User: The target is the Halobacterial output domain-containing protein from Halobacteriales.

Target sequence: MDDSATVDPTDRETLRGHLERFATPDSVTADADGTLTARFSSSTYVSIDPEGHVRTGMPLHAFDGPAERLHFDHGDGELHVATAEEAISYTFRRP

Starting nanobody, numbered sequentially: EVQLVESGGGLVQPGGSLRLSCAASGRTFSRYVMAWFRQAPGQEREFVAGISRSGRVKLYADSVRGRFTNSRDNSKNTLYLQMNSLRAEDTAVYYCAAGLRLTVPGPILVSQFDYWGQGTLVTVSS

The predicted pose of the binder on its target:
């Protein structure tokens, strides 16, 4: 079982599969514009649009920005968001 | 080194808005991750908002999400914080900070920033 994967956020089928594994299939929805959202509660979620723009809700912080790569660590329940921008490292931790 | 000076603080009613500015001088502003922190009396300095070198990646504390927007203009060496829907609990001294990188979550966000302004006071009261 491969507990981690690095995903191009524009690869929508691969991304959806990892979001569904990271959360649950029932918690992952797609908007009319193709944005995929994994929702854990009204205030805790991760959304990725077809162009790779990430928005999160978390109890302590929210991320908003383009992602170059997404690294899923399913074993530790972490989603690492790699930016084209140097100097910000962000990890969304599954509640 | 970089020198940071905040401005735009003041007295405002609940529900009102303020825009803070942070003017940077010295070393190249565009190389820094920038952040806003705030400190209320008797409280530790807390993270409010962060912004990447280009301004394209933004981070917000949950307590301000949807109400505050940070931005930067690298051609003017200036960081901004637009504060809308202000509440009494937003009363604090607001600090501008600069660092070479930011990791979130991280153990102590304050320690990730090397340069700090003197602060500007925001008071929200009816």
């Amino acid at each position: 079982m491969d507990d981690s994967a690095t995903v191009d956020p524009t690869d929508r089928e691969t991304l959806r599969g990892h979001l569904e594994r990271f959360a649950t299939p029932d918690s992952v929805t797609a908007d009319a514009d193709g944005t995929l959202t994994a929702r854990f509660s009204s205030s805790t979620y991760v959304s990725i649009d077809p162009e790779g723009h990430v928005r999160t809700g978390m109890p302590l912080h929210a991320f908003d920005g383009p992602a170059e790569r997404l690294h899923f660590d399913h074993g530790d329940g972490e989603l690492h968001v790699a930016t084209a921008e140097e100097a910000i490292s962000y990890t969304f931790r599954r509640p | 080194e970089v020198q940071l000076v905040e401005s735009g603080g003041g007295l405002v009613q609940p529900g009102g808005s303020l825009r803070l500015s942070c003017a940077a001088s010295g070393r190249t502003f565009s190389r820094y991750v920038m952040a806003w922190f705030r400190q209320a009396p008797g409280q530790e300095r807390e993270f409010v908002a962060g912004i990447s070198r280009s301004g394209r990646v933004k981070l917000y504390a949950d307590s301000v999400r949807g109400r505050f927007t940070n931005s930067r203009d690298n051609s003017k060496n200036t960081l901004y914080l637009q504060m809308n829907s202000l509440r009494a609990e937003d009363t604090a001294v607001y600090y501008c900070a600069a660092g070479l990188r930011l990791t979130v979550p991280g153990p102590i966000l304050v320690s990730q920033f090397d340069y700090w302004g003197q602060g500007t006071l925001v008071t929200v009261s009816s």

All structures and binding changes here come from computer prediction, not laboratory measurement.

If I introduce V57I, L102V and V104T into the nanobody, does predicted binding go down?

Expert: No, it goes up. In CDR2, I57 still rests against the target's F63, T83 and I88, and trades P66 for E86. In CDR3, V102 keeps the backbone hydrogen bonds to target A87 and S89. T104 gives up a backbone-to-backbone bond with target T91, but its hydroxyl bonds to the backbone of both S89 and T91, which valine's side chain cannot do. The three replacements share the credit, and this design becomes the parent sequence.

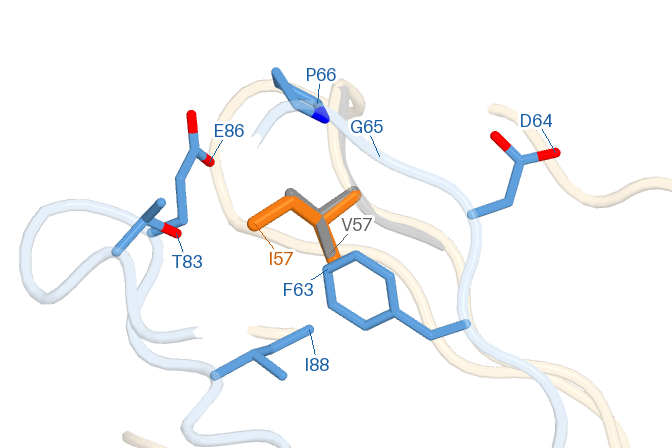
V57I beside target F63, T83, E86 and I88, with the old side chain gray, the new one orange and target residues blue. In every panel, a dashed line is a polar contact in that particular model; only those that persist from model to model count as bonds in the text.

User: Sort V33I into one of three bins: stronger binder, weaker binder, or no change.

Expert: Stronger binder, by prediction. This CDR1 position touches target A87 and I88 both before and after. Nearby, the binder's S52 lets go of target E86 and I88, while S52, R53 and S54 gain hydrogen bonds to target E85. The extra methyl group may help CDR2 settle differently against this target loop. I33 joins the parent sequence.

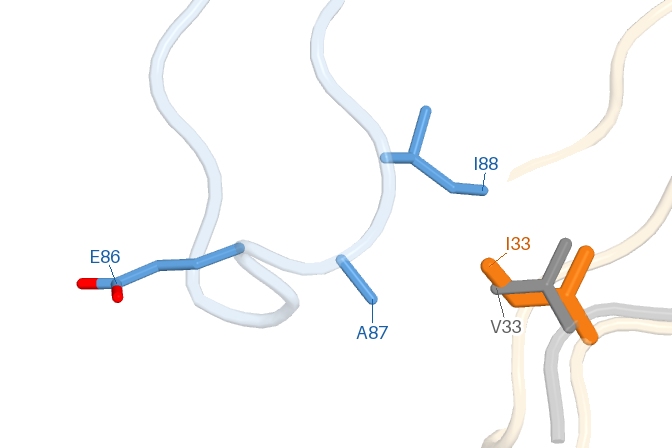
V33I with target E86, A87 and I88.

User: Does the design with V102L and T104V lose or gain affinity relative to the parent sequence?

Expert: It loses a great deal of predicted affinity. L102 makes the same backbone bonds to target A87 and S89 as valine. V104 still lies against target H61 and Y90, but has no hydroxyl to bond with the backbone of S89 and T91. That is a plausible cause, though the pair cannot separate it from an effect of L102. Neither replacement is kept.

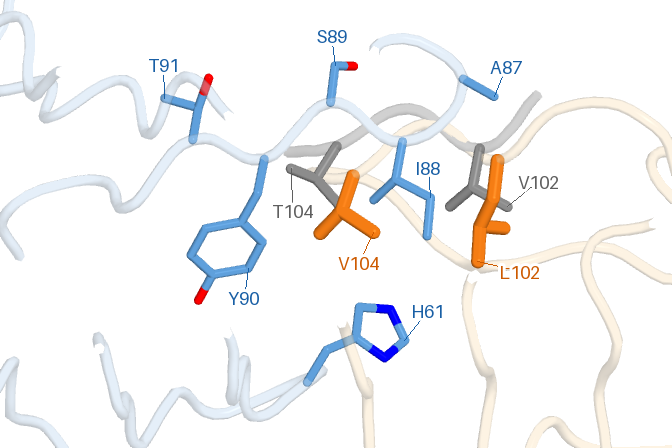
T104V and V102L with target H61 and A87 through T91.

User: Comment on whether combining I57V, V102L and T104V favours or disfavours binding.

Expert: It strongly disfavours predicted binding. The shorter V57 holds on to target F63, T83 and I88 but loses E85. L102 keeps its backbone bonds, and position 104 again lacks its hydroxyl. Since the two CDR3 replacements already cause a large drop, this says little about I57V itself. The parent sequence stands.

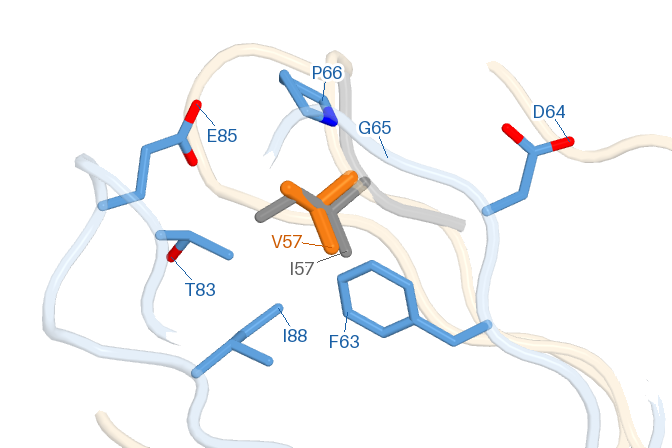
I57V with target F63, T83, E85 and I88.

User: Is the design with L59Y, P107Q and I108Q an upgrade or a downgrade for binding?

Expert: A large predicted downgrade, with no reliable placement on the target. In the parent sequence, the binder's L59 sits against target F63 and Y90, P107 grazes L60 and H61, and I108 leans on H61. Tyrosine might crowd the aromatic pair, and the glutamines remove nonpolar surface, but there are no dependable new contacts to check this against. All three are dropped.

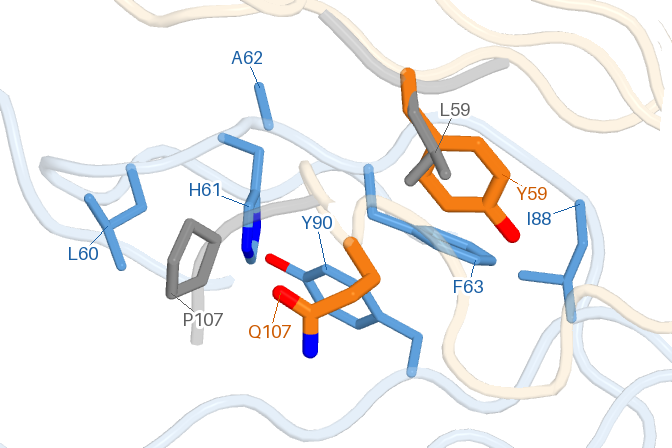
L59Y and P107Q laid onto the earlier design's pose, near target L60, H61, F63 and Y90.

User: Classify the effect of T104V alone on binding as increased, decreased, or unchanged.

Expert: Decreased, and sharply, in the prediction. Valine is nearly threonine's shape, still touches target H61 and Y90, and even adds a backbone-to-backbone bond with T91. However, the side-chain bonds to the backbone of target S89 and T91 disappear, as does the bond from binder G106 to target H61. With the replacement isolated, the hydroxyl looks like an important anchor. T104 stays.

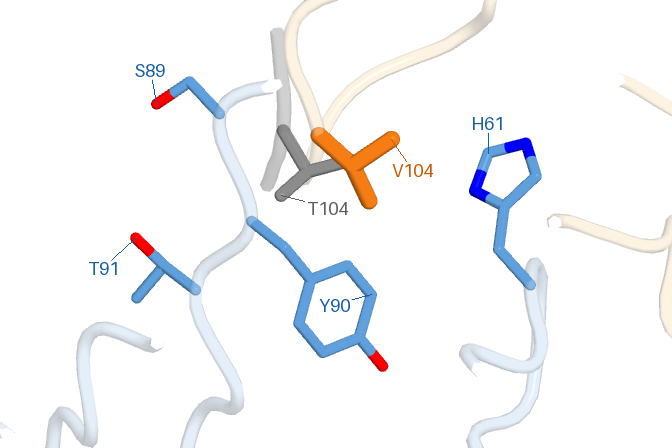
T104V with target H61, S89, Y90 and T91.

User: So if I introduce T104L, does binding go down?

Expert: Yes, it is predicted to drop steeply. Leucine makes the same contacts as valine, including target H61 and Y90, and likewise cannot hydrogen-bond through its side chain. The binder's L59 also loses touch with target Y90. More hydrophobic bulk apparently cannot substitute for the hydroxyl, so the parent sequence keeps threonine.

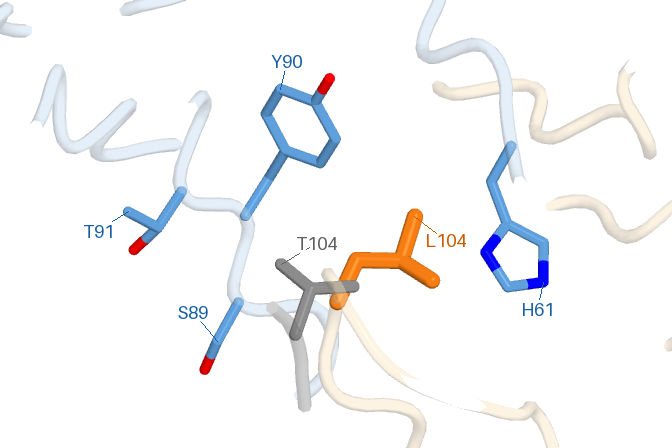
T104L with target H61, S89, Y90 and T91.

User: Which bin does R56V belong in: stronger, weaker, or no change?

Expert: No real change in predicted binding. In CDR2, R56 rests on target P66, and valine does the same. Arginine has no salt bridge to lose here, which may explain why its charge is dispensable. The parent sequence retains R56.

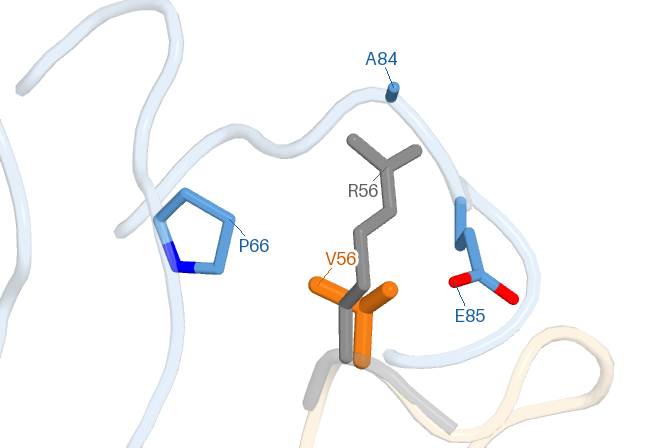
R56V with target P66, A84 and E85.

User: Tell me whether I57T, L100R and T104K together lose or gain affinity.

Expert: They lose heavily in the prediction, and the complex has no trustworthy arrangement. The parent's I57 contacts target F63, T83, E85 and I88, while its L100 only brushes A87. The design makes position 57 smaller and more polar, adds a charge at 100, and puts a long, charged lysine where T104 bonds to the target's backbone. Any of these could contribute, and none is carried forward.

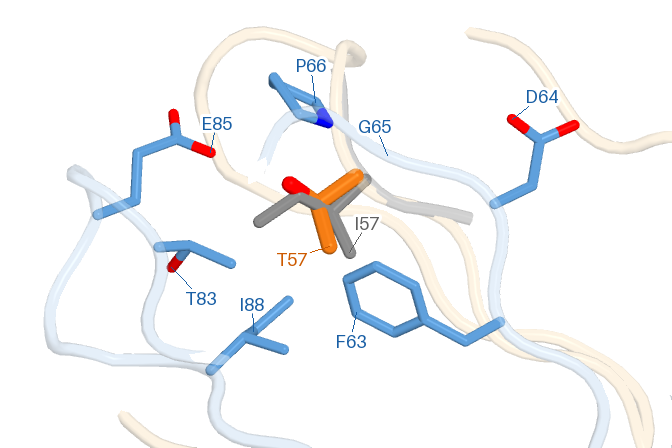
I57T with target F63, T83, E85 and I88.

User: Does V102M favour or disfavour binding?

Expert: It does neither, as modelled. Methionine preserves the backbone bonds to target A87 and S89 and adds contact with I88, while the binder's I33 loses A87 and I88. Those changes may offset each other, and position 102 seems to work mainly through its backbone. V102 remains.

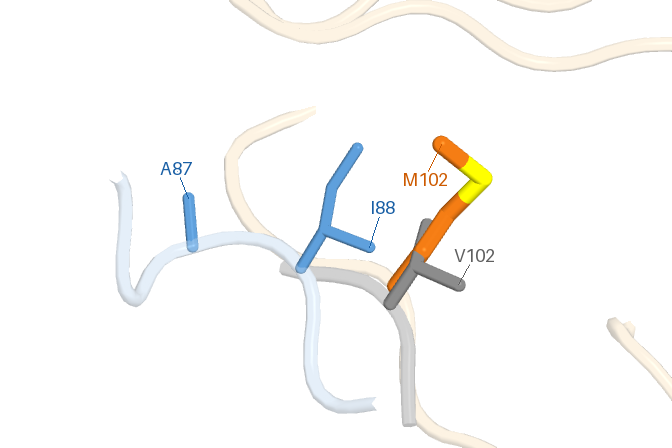
V102M with target A87 and I88.

User: For binding to the target, is R56N an upgrade or a downgrade?

Expert: Neither; the prediction is a sideways move. Asparagine touches target P66 just as arginine does. Charged, hydrophobic and neutral polar side chains all fare similarly, suggesting that this contact asks for little specific chemistry. The parent sequence is unchanged.

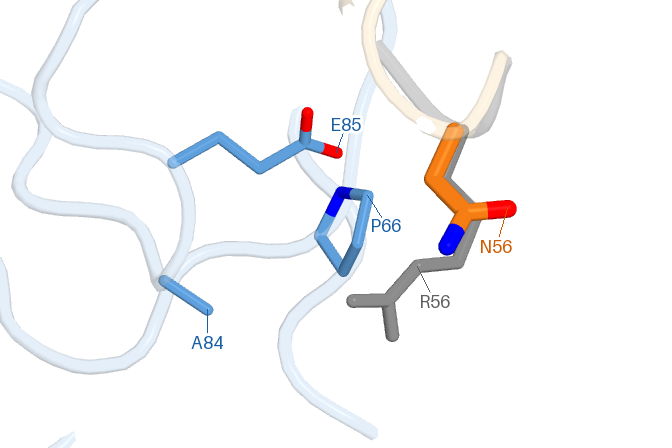
R56N with target P66, A84 and E85.

User: With L100K, T104V and P107E, is binding increased, decreased, or unchanged?

Expert: Greatly decreased, by prediction. K100 skims target A87 as leucine does, and E107 loses proline's light contact with target L60 and H61. V104 again lacks the side-chain bonds to target S89 and T91. Because T104V alone causes a large loss, the two new charges cannot be judged, beyond their failure to rescue it. The design is set aside.

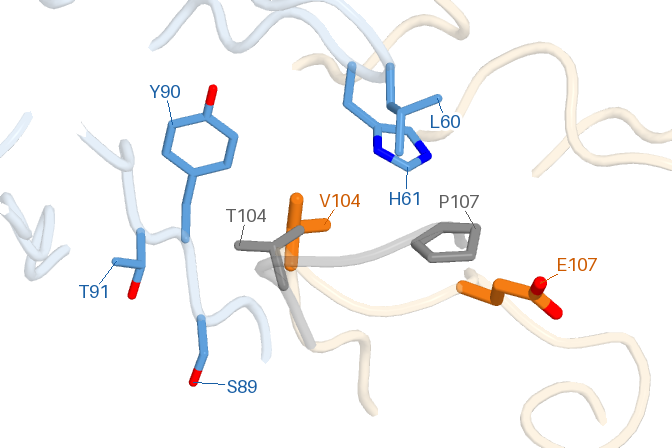
T104V and P107E with target L60, H61, S89, Y90 and T91.

User: If I introduce R101S and P105R, does binding go down?

Expert: No, it is predicted to go up. In CDR3, R101 only grazes target E86, A87 and S89, whereas the small serine settles against A87. R105 exchanges proline's contacts with target T91 and R93 for a salt bridge to E78. The binder's T103 also gains a hydrogen bond to target S89, although T104 and G106 lose their contacts with H61. The charge pairing is an appealing explanation, but neither replacement is tested alone. Both enter the parent sequence.

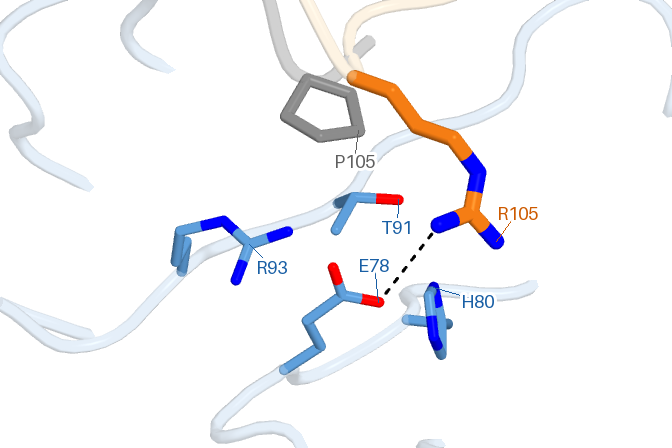
P105R with target E78, H80, T91 and R93.

User: Sort the design with I57T, T104N and I108N: stronger binder, weaker binder, or no change.

Expert: Weaker binder, in the prediction. T57 keeps target F63 and I88, loses T83 and E85, and hydrogen-bonds to E86, while binder residues 52 to 54 lose their bonds to E85. The N104 side chain bonds to the backbone of target T91 but not S89. N108 gives up isoleucine's packing and backbone bond with target H61. The new polar contacts apparently do not repay these combined losses, so the parent sequence stays.

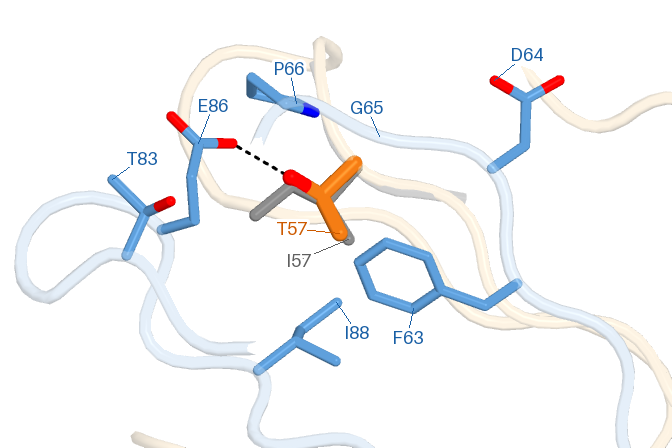
I57T with target F63, G65, E86 and I88.

User: Do I57S, T103R and R105N lose or gain affinity against the parent sequence?

Expert: They are expected to lose a lot. The small S57 reaches only target F63, leaving T83, E85 and I88. R103 loses threonine's hydrogen bond to target S89 and finds no stable partner. N105 cannot form the salt bridge with target E78 and just brushes T91 and R93. Contacts thin out in both CDR2 and CDR3, so no single cause stands out. None is kept.

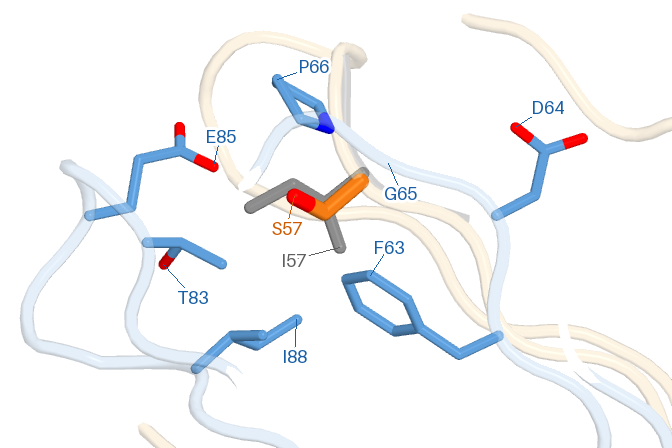
I57S with target F63, T83, E85 and I88.

User: Comment on whether I57R, S101R and I108H favour or disfavour binding.

Expert: They strongly disfavour predicted binding, and no convincing pose emerges. In the parent sequence, I57 lies against target F63, T83, E85 and I88, S101 against A87, and I108 against H61. Arginine may be too long and charged for the partly hydrophobic site around 57, but that is only an inference. R101 is tolerated in earlier parent sequences, making it a less likely sole cause. The design is not adopted.

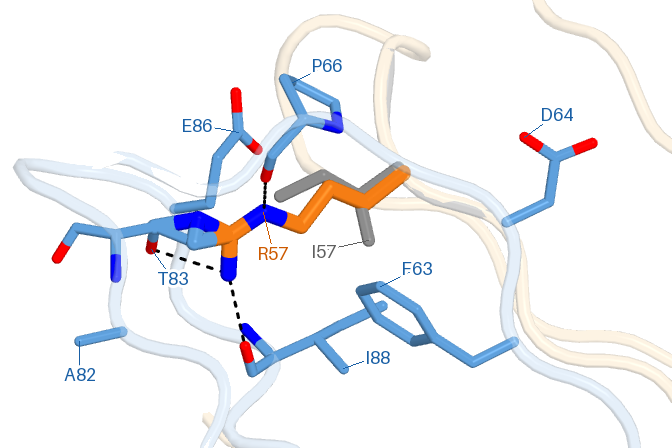
I57R with target F63, T83, E86 and I88.

User: Which design is best overall, and what does this target want from a binder?

Expert: The best carries V33I, V57I, R101S, L102V, V104T and P105R. It is predicted to bind far better than the starting nanobody, with a confidently modelled interface.

Its sequence: EVQLVESGGGLVQPGGSLRLSCAASGRTFSRYIMAWFRQAPGQEREFVAGISRSGRIKLYADSVRGRFTNSRDNSKNTLYLQMNSLRAEDTAVYYCAAGLSVTTRGPILVSQFDYWGQGTLVTVSS

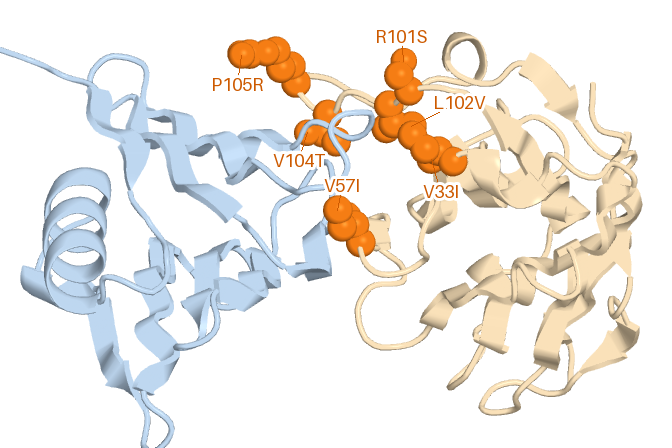
The whole final complex, with the target pale blue, the binder pale orange and side chains that differ from the start as orange spheres.

The predictions favour backbone pairing along two stretches of the target: binder K58 and Y60 with target D64 and A62, and binder V102 and T104 with target A87 and S89. The clearest side-chain preference is threonine at 104, whose hydroxyl bonds to the backbone of target S89 and T91. Isoleucine is also favoured at 33, against target A87 and I88, with binder residues 52 to 54 bonding to E85.

With support only from combined replacements, the predictions favour hydrophobic I57 and L59 around target F63, I108 against H61, a small S101 beside A87, T103 bonding to S89, and a positive R105 facing E78. Position 56 tolerates varied chemistry, and 102 accepts valine or methionine.

Above all, the predictions argue against valine or leucine at 104. More tentatively, they argue against polar or charged replacements at 57 and 108, which appear only in designs with weaker predicted binding.